# Shaping a minibinder against a ferritin-like protein

The target is a bacterial ferritin-like domain-containing protein. Its site is a mostly helical surface where an acidic patch lies beside aromatic and aliphatic side chains.

Target sequence: MGFDQYHEPPEELSAETRTFARMCANLTEEAEAIGWYEQRISVEPDAAARNIMNNSLTEEYKHFSMELEHLFRAKPVWREIARGVLFQDGDIVANGEAAEKAGSEGSGAGAAQPTTAAADPSLGIGSLKESRP

The binder has 89 residues and meets this surface mainly through its helix 3.

Starting binder: DEEEERLTREGERLVRRANSYLLDPGIMDNAPQVEEALGYLAEAERALEEALARDPESLEAYRLFWRAGKARHWFQDLGANRAVRMARQ

The predicted pose of the binder on its target:
Amino acid sequence: MGFDQYHEPPEELSAETRTFARMCANLTEEAEAIGWYEQRISVEPDAAARNIMNNSLTEEYKHFSMELEHLFRAKPVWREIARGVLFQDGDIVANGEAAEKAGSEGSGAGAAQPTTAAADPSLGIGSLKESRP
Amino acid sequence: DEEEERLTREGERLVRRANSYLLDPGIMDNAPQVEEALGYLAEAERALEEALARDPESLEAYRLFWRAGKARHWFQDLGANRAVRMARQ
Repeated sequence: MGFDQYHEPPEELSAETRTFARMCANLTEEAEAIGWYEQRISVEPDAAARNIMNNSLTEEYKHFSMELEHLFRAKPVWREIARGVLFQDGDIVANGEAAEKAGSEGSGAGAAQPTTAAADPSLGIGSLKESRP
Repeated sequence: DEEEERLTREGERLVRRANSYLLDPGIMDNAPQVEEALGYLAEAERALEEALARDPESLEAYRLFWRAGKARHWFQDLGANRAVRMARQ
């Protein structure tokens, strides 16, 4: 099967599933472009040149956010978990664990503020480091 | 489609060539490499666009085409930055 992005025969996948896969691919490429711009901006000494790069980076934020919302609408369970994690105060890992539990129970209790903000291991998540291109 | 597969592999090679320059911190000062990358990406986009016309369900060609466009836009911005800096001096 080589490096095909489909992991099942495409003729066995619904059009909806194929669209989902394409949107995941789009999101991946948006994340890579964001990383390229961030790195270039960090070492660019000319303010006007940085402004050009920042303008493009802001558009990548927009594209990423629009594509992420599309995915959330396609997966309500994912959307509810994201409500408990995104834009919340407190410990990211603790919020994620609480959101996942609430989402797996089907309650839609996303957006609930976590009460376990005292969790210590917020910095040691290797998966955050591995998500970079 | 054998031709779609060939076009996709050709596009992949060209995108990889251009992307190798993305991680070079000196790329801003190397106008020939920027122009070379833009050339590779233009050629890759043409090949991948044709691949997608032949097989719109090729997710690999779709992702590579999208990546080529993002990279091209990045290198175009880099070129514009250089022109702005030269004009200010």

All structures and effects on binding here are a model's computed estimates, plausible but unmeasured. Each step makes replacements in the parent, the best binder so far, which changes only when a variant ranks higher.

## Helix 3 and its neighbours

Step 1. In binder helix 3, Arg63 touches target Ala25 and forms a salt bridge with Glu29, while Asn81 rests against target Ala49 and Met53. Would you regret ordering p.Arg63Ser with p.Asn81Leu?

Prediction: Probably; modelled binding gets worse. No reliable pose emerges. Serine cannot replace arginine's charge, which may matter, but the two effects are not separated.

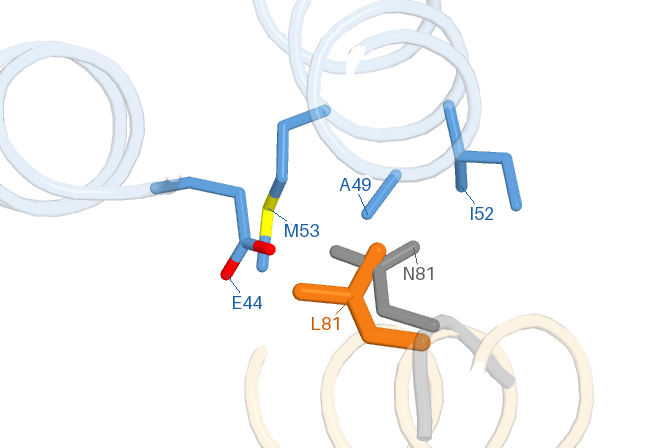
The p.Asn81Leu replacement, old side chain gray and new orange, with target Glu44, Ala49, Ile52 and Met53 in blue. These views use one predicted model apiece and draw its polar contacts as dashes; the text follows the consensus of the predictions, so the two can differ.

Step 2. In the same helix, Arg67 pairs with target Glu29 and Glu32, Lys70 pairs with target Glu30 and Glu60, and Asp77 hydrogen-bonds to target Tyr37 and Ser56. Any binding penalty from p.Arg67Tyr, p.Lys70Thr and p.Asp77Met?

Prediction: Yes, a penalty is expected. The binder's placement becomes uncertain, plausibly because so much matched polar chemistry disappears together.

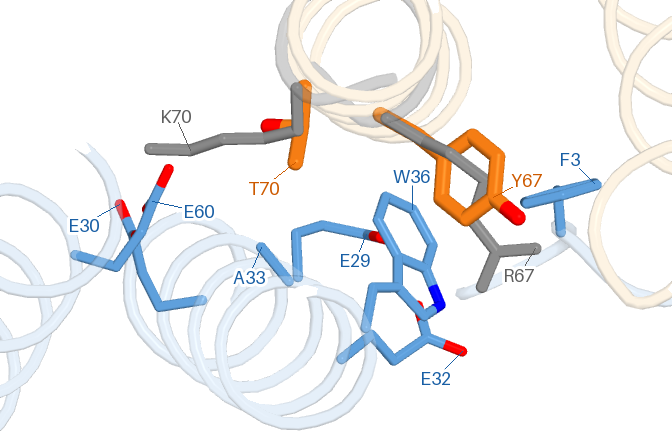
The p.Lys70Thr and p.Arg67Tyr replacements with target Glu29, Glu30, Glu32 and Glu60.

Step 3. Binder loop residue Glu57 pairs with target Arg18 and Arg22 and makes a backbone hydrogen bond to target Tyr6. How would affinity compare with only p.Glu57Asp changed?

Prediction: Computed affinity is comparable, and the parent stays. Asp57 keeps the bonds to target Tyr6 and Arg18, suggesting that the lost Arg22 bridge is dispensable.

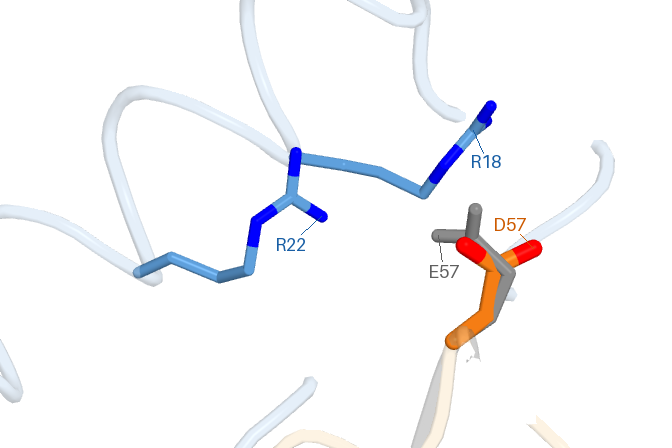
The p.Glu57Asp replacement with target Arg18 and Arg22, the old binder overlaid on the new pose.

Step 4. Binder Leu22, in helix 1, touches target Trp36. In helix 3, Trp74 lies against target Trp36, Tyr37 and Arg40, and Arg85 pairs with target Glu44. Would p.Leu22Met, p.Trp74His and p.Arg85Met hurt the binder's grip?

Prediction: Yes, the predicted grip is far weaker, with no dependable pose. The smaller, more polar histidine may cover the target's aromatic rings poorly, though any of the replacements could contribute.

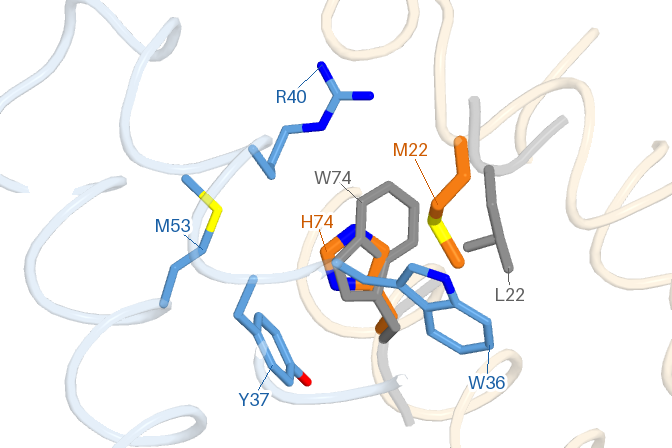
The p.Trp74His and p.Leu22Met replacements with target Trp36, Tyr37 and Arg40.

Step 5. Binder Leu78, in helix 3, leans on target Met53. True or false: p.Leu78Gly would cost some binding.

Prediction: True, modelled binding falls, and the pose is unsettled. Glycine removes a nonpolar side chain and tends to loosen helices; either could explain the loss.

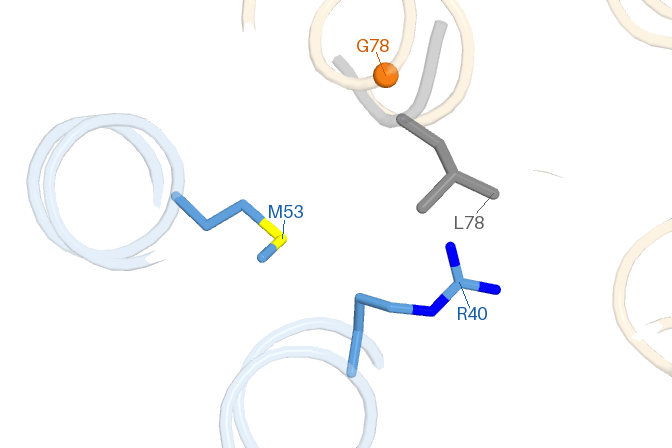
The p.Leu78Gly replacement with target Arg40 and Met53.

Step 6. Binder Leu59, early in helix 3, nestles among target Gln5, Tyr6, Ala21 and Arg22. Binder Glu57 pairs with target Arg18 and Arg22, and Asn81 meets target Ala49 and Met53. Would p.Glu57Asp, p.Leu59Pro and p.Asn81Leu be an order to regret?

Prediction: Probably; binding is predicted to worsen, and the new contacts cannot be trusted. Proline is a reasonable suspect because it constrains the backbone and lacks leucine's reach, but it is not tested alone.

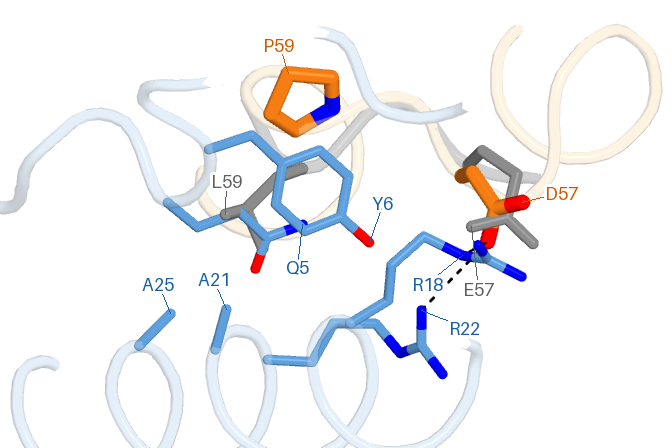
The p.Leu59Pro and p.Glu57Asp replacements with target Gln5, Tyr6, Arg18, Ala21 and Arg22.

## The acidic patch and the interface edges

Step 7. Binder Trp66, in helix 3, lies against target Asn26 and Glu29. Any binding penalty from p.Trp66Lys?

Prediction: None; it is a computed bonus, and this variant becomes the parent. Lys66 touches the same residues, while binder Arg67 trades its bridge to target Glu32 for contact with Trp36. A flexible, positive side chain probably suits this acidic neighbourhood better than a bulky ring.

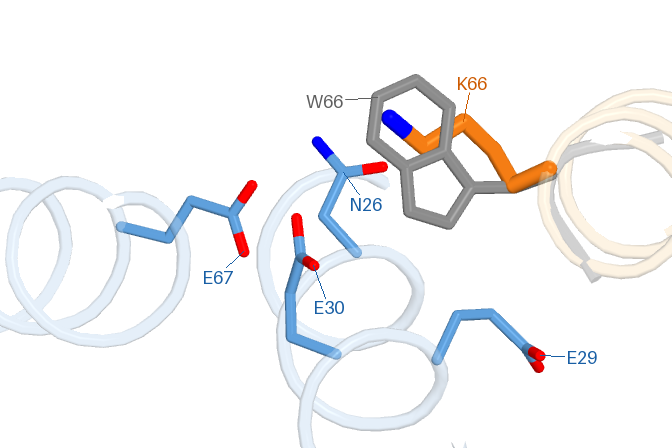
The p.Trp66Lys replacement with target Asn26, Glu29, Glu30 and Glu67.

Step 8. Binder Glu57 pairs with target Arg18 and Arg22, binder Glu60 in helix 3 touches target Asp4, and binder Arg85 bridges to target Glu44 near the like-charged Arg40. Imagine p.Glu57Phe, p.Glu60Phe and p.Arg85Lys together: how would affinity compare?

Prediction: Expected affinity is roughly unchanged, so none is kept. Phe57 rests on target Pro10 and Arg18, Phe60 grazes target Asp4 and Gln5, and Lys85 still pairs with target Glu44. New nonpolar contact may offset the lost salt bridges.

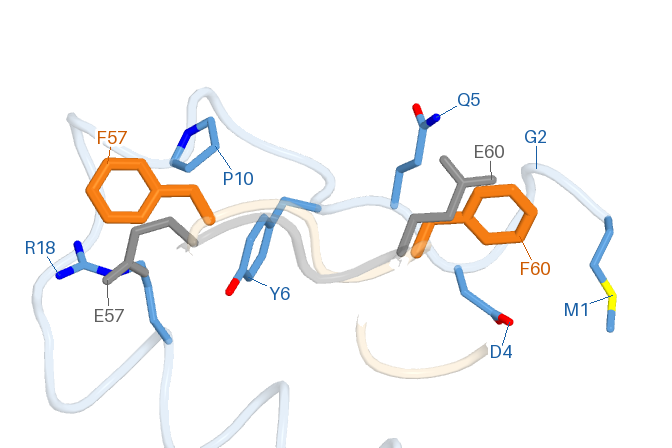
The p.Glu57Phe and p.Glu60Phe replacements with target Asp4, Gln5, Pro10 and Arg18.

Step 9. Binder Glu12, in helix 1, has no lasting target contact; Glu57 pairs with the target arginines, and Leu78 touches target Met53. Would p.Glu12Phe, p.Glu57Gln and p.Leu78Gln hurt the grip?

Prediction: Yes, the modelled grip weakens greatly. Phe12 reaches target Phe3, but Gln57 only brushes target Tyr6, and Gln78 hardly meets target Arg40 and Met53. Losing leucine's nonpolar contact would fit the glycine result, although the other replacements may share the blame.

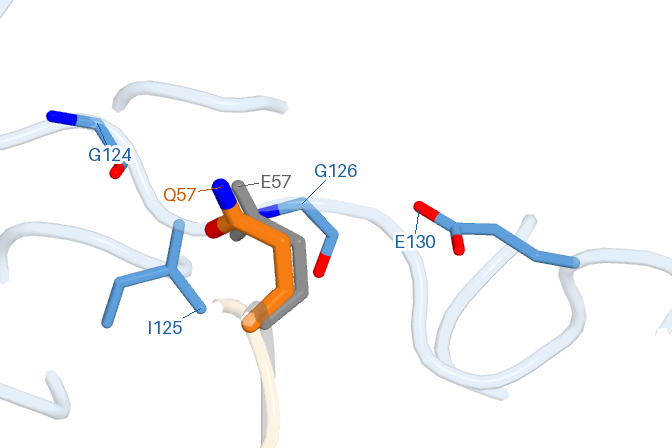
The p.Glu57Gln replacement with target Gly124, Ile125, Gly126 and Glu130, the old binder overlaid on the new pose.

## Around target Trp36 and Met53

Step 10. Binder Trp74 covers target Trp36, Tyr37 and Arg40, while Asn81 meets target Ala49 and Met53. True or false: p.Trp74Phe with p.Asn81Val would cost some binding.

Prediction: False; predicted binding rises, and both enter the parent. Each keeps its predecessor's partners, and binder Arg67 returns from target Trp36 to Glu32. Phenylalanine may fit more easily, and valine may better match its nonpolar neighbours, but neither effect is isolated.

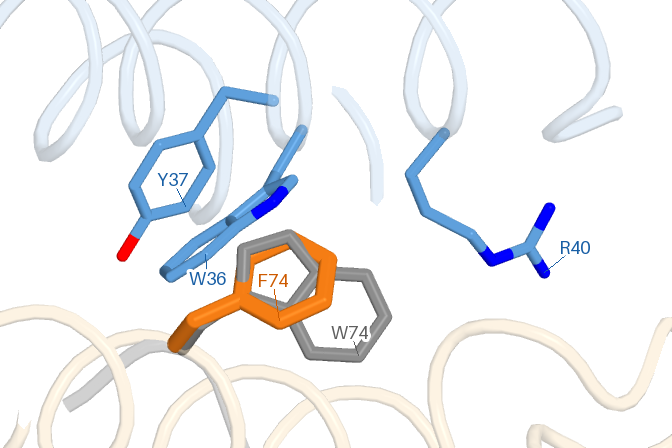
The p.Trp74Phe replacement with target Trp36, Tyr37 and Arg40.

Step 11. In binder helix 3, Gln76 has no consistent target partner, and Val81 touches target Ala49 and Met53. Would you regret ordering p.Gln76Gly with p.Val81Ala?

Prediction: Not really; computed binding is about the same, and the parent stays. Ala81 keeps target Ala49 but loses Met53, suggesting some freedom in size here.

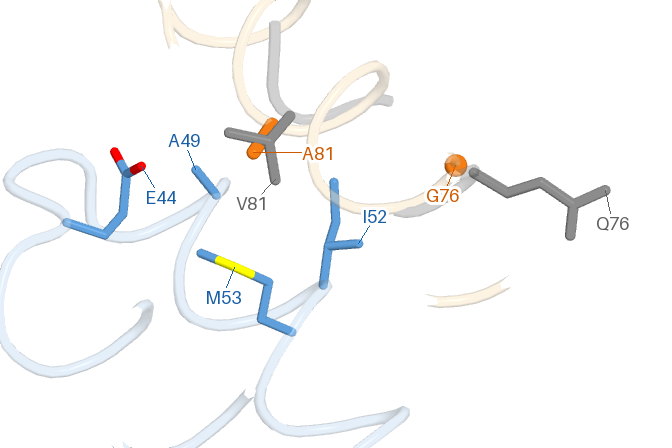
The p.Val81Ala and p.Gln76Gly replacements with target Ala49, Ile52 and Met53.

Step 12. Binder Asn19, in helix 1, skims target Trp36; Glu57 pairs with target Arg18 and Arg22; and Phe65, in helix 3, makes no stable target contact. Any binding penalty from p.Asn19Leu, p.Glu57Phe and p.Phe65Arg?

Prediction: None; a bonus is predicted, and all three are carried forward. Leu19 settles against target Trp36, Phe57 meets target Pro10 and Arg18, and Arg65 finds no regular partner. Better nonpolar coverage is a plausible reason, though no single replacement can take the credit.

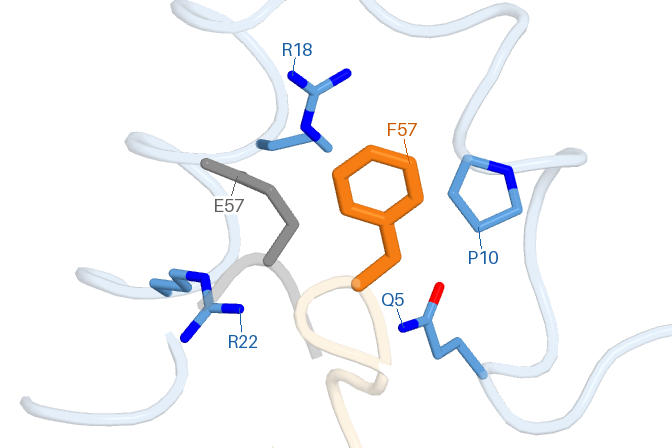
The p.Glu57Phe replacement with target Gln5, Pro10, Arg18 and Arg22.

Step 13. Binder loop residue Met28 grazes target Arg40, binder Glu60 brushes target Asp4 and Gln5, and Val81 contacts target Ala49, Ile52 and Met53. How would affinity compare after p.Met28Arg, p.Glu60Tyr and p.Val81Met?

Prediction: Modelled affinity is comparable, so the parent remains. Met81 additionally reaches target Arg40 and Glu44, Tyr60 scarcely meets target Gln5, and Arg28 puts positive charge beside target Arg40. Extra contact and repulsion may cancel.

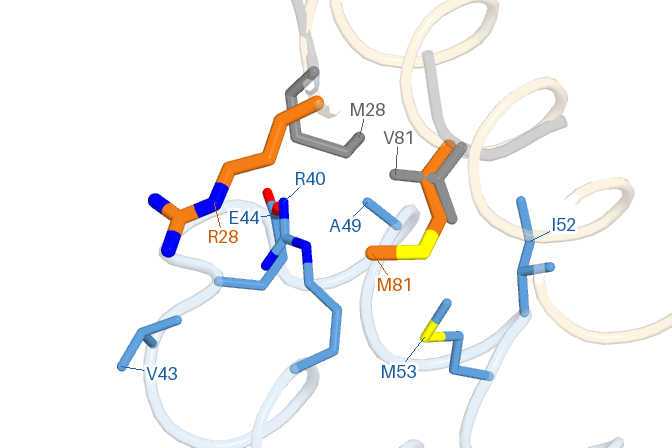
The p.Val81Met and p.Met28Arg replacements with target Arg40, Glu44, Ala49, Ile52 and Met53.

## The middle and far end of helix 3

Step 14. Binder Lys66 touches target Asn26 and Glu29 and now pairs with Glu30 and Glu67. Binder Phe74 covers target Trp36, Tyr37 and Arg40. Would p.Lys66Arg with p.Phe74Arg hurt the grip?

Prediction: Yes, it is expected to weaken. Arg66 keeps the salt bridges but leaves target Asn26, Arg74 loses target Arg40, and binder Leu19 and Ala71 lose target Trp36. A charge on the aromatic patch, near a target arginine, seems the likelier problem.

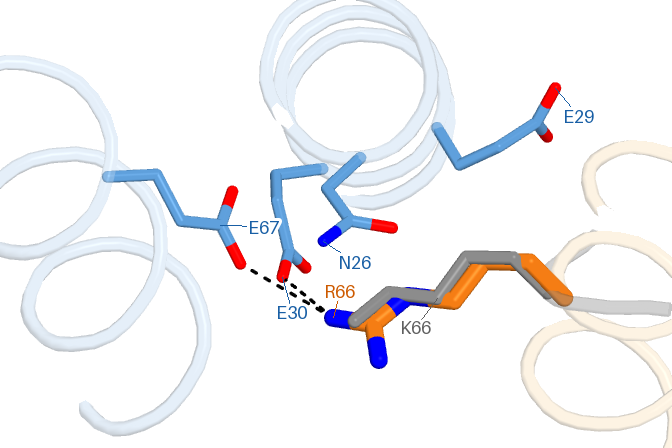
The p.Lys66Arg replacement with target Asn26, Glu29, Glu30 and Glu67.

Step 15. Binder Phe74 sits on that aromatic patch, and Asp77 hydrogen-bonds to target Tyr37 and Ser56. True or false: p.Phe74Tyr with p.Asp77Glu would cost some binding.

Prediction: True, computed binding drops. Tyr74 hydrogen-bonds to the backbone of target Trp36 but leaves Arg40. Glu77 keeps the hydrogen bond to target Ser56 and loses the one to Tyr37. The added hydroxyl or the longer acid may disturb a close fit.

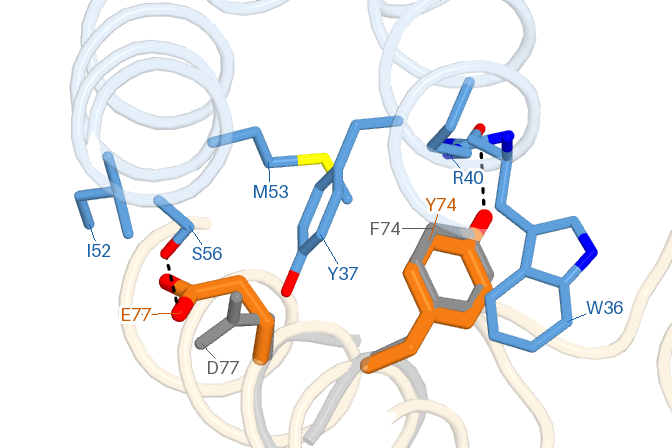
The p.Phe74Tyr and p.Asp77Glu replacements with target Trp36, Tyr37, Arg40 and Ser56.

Step 16. Binder Lys70 pairs with target Glu30 and Glu60 and hydrogen-bonds to His63, while Phe74 meets target Trp36, Tyr37 and Arg40. Would you regret ordering p.Lys70Tyr with p.Phe74Tyr?

Prediction: Probably; predicted binding worsens. Tyr70 hydrogen-bonds to target Glu30, and Tyr74 to target Arg40 and the Trp36 backbone, but binder positions 66 and 70 lose their salt bridges. Neutral contacts seem a poor substitute for charge pairing, though Tyr74 may also contribute.

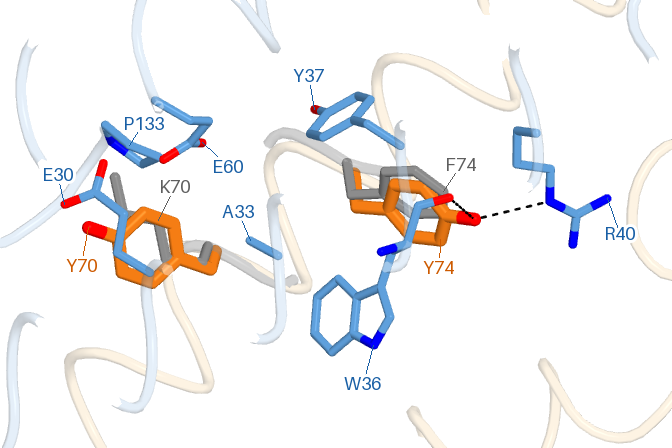
The p.Lys70Tyr and p.Phe74Tyr replacements with target Glu30, Trp36, Arg40 and Glu60.

Step 17. Binder Arg67 lies along target Glu29 and pairs with Glu32. Any binding penalty from p.Arg67Asn?

Prediction: Yes, there is a modelled penalty. Asn67 hydrogen-bonds to both target glutamates but cannot form a salt bridge, suggesting that positive charge matters here.

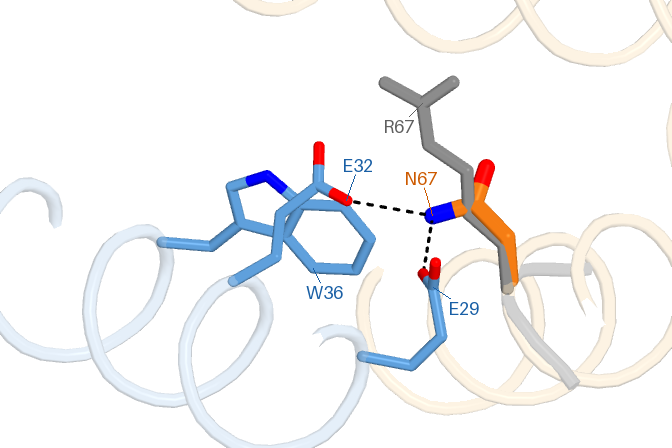
The p.Arg67Asn replacement with target Glu29, Glu32 and Trp36.

Step 18. In binder helix 1, Glu5 has no persistent target contact, and Leu22 touches target Trp36. Binder Lys70 bridges target Glu30 and Glu60. How would affinity compare with p.Glu5Arg, p.Leu22Glu and p.Lys70His?

Prediction: Expected affinity is lower than the parent's. Arg5 stays unengaged, and Glu22 leaves target Trp36, only grazing Arg40. His70 makes hydrogen bonds to the target glutamates in place of salt bridges. Lost charge pairing and lost nonpolar cover could both matter.

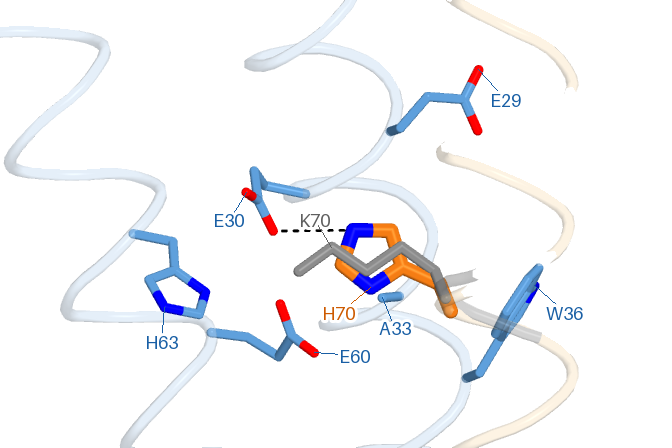
The p.Lys70His replacement with target Glu30, Trp36, Glu60 and His63.

Step 19. Binder Arg85, late in helix 3, pairs with target Glu44. Would p.Arg85Leu hurt the grip?

Prediction: No, modelled binding holds steady, and the parent stays. Leu85 touches target Asp46 instead, so this outlying salt bridge appears replaceable.

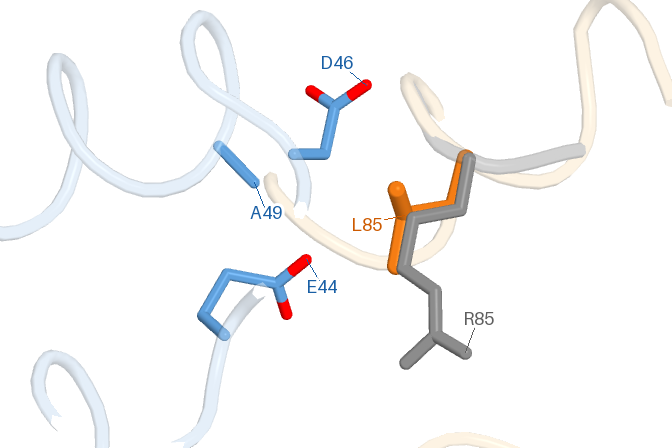
The p.Arg85Leu replacement with target Glu44, Asp46 and Ala49.

## The whole interface

The best design comes from step 12 and carries p.Asn19Leu, p.Glu57Phe, p.Phe65Arg, p.Trp66Lys, p.Trp74Phe and p.Asn81Val. It ranks far above the start, with a confidently predicted interface.

Final binder: DEEEERLTREGERLVRRALSYLLDPGIMDNAPQVEEALGYLAEAERALEEALARDPFSLEAYRLRKRAGKARHFFQDLGAVRAVRMARQ

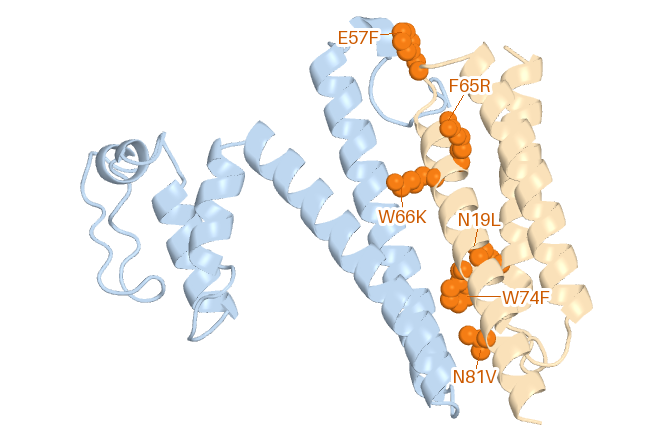
The final complex, target pale blue and binder pale orange, with side chains that differ from the start as orange spheres.

The predictions favor long, positive side chains facing target Glu29, Glu30, Glu32, Glu60 and Glu67. Single replacements support binder Lys66 and Arg67, while the case for Arg63 and Lys70 rests on combined changes.

Beside that patch, they favor nonpolar cover: binder Leu19, Leu22 and Phe74 around target Trp36, Leu78 near target Arg40 and Met53, and Val81 against target Ala49, Ile52 and Met53. The short binder Asp77 supplies hydrogen bonds to target Tyr37 and Ser56. Binder positions 57, 60, 81 and 85 appear to accept several side chains.

The predictions disfavor removing the central positive charges or putting glycine at binder position 78. With less certainty, they also argue against proline at 59, longer residues at 77, and polar or charged replacements at 22, 74 and 78.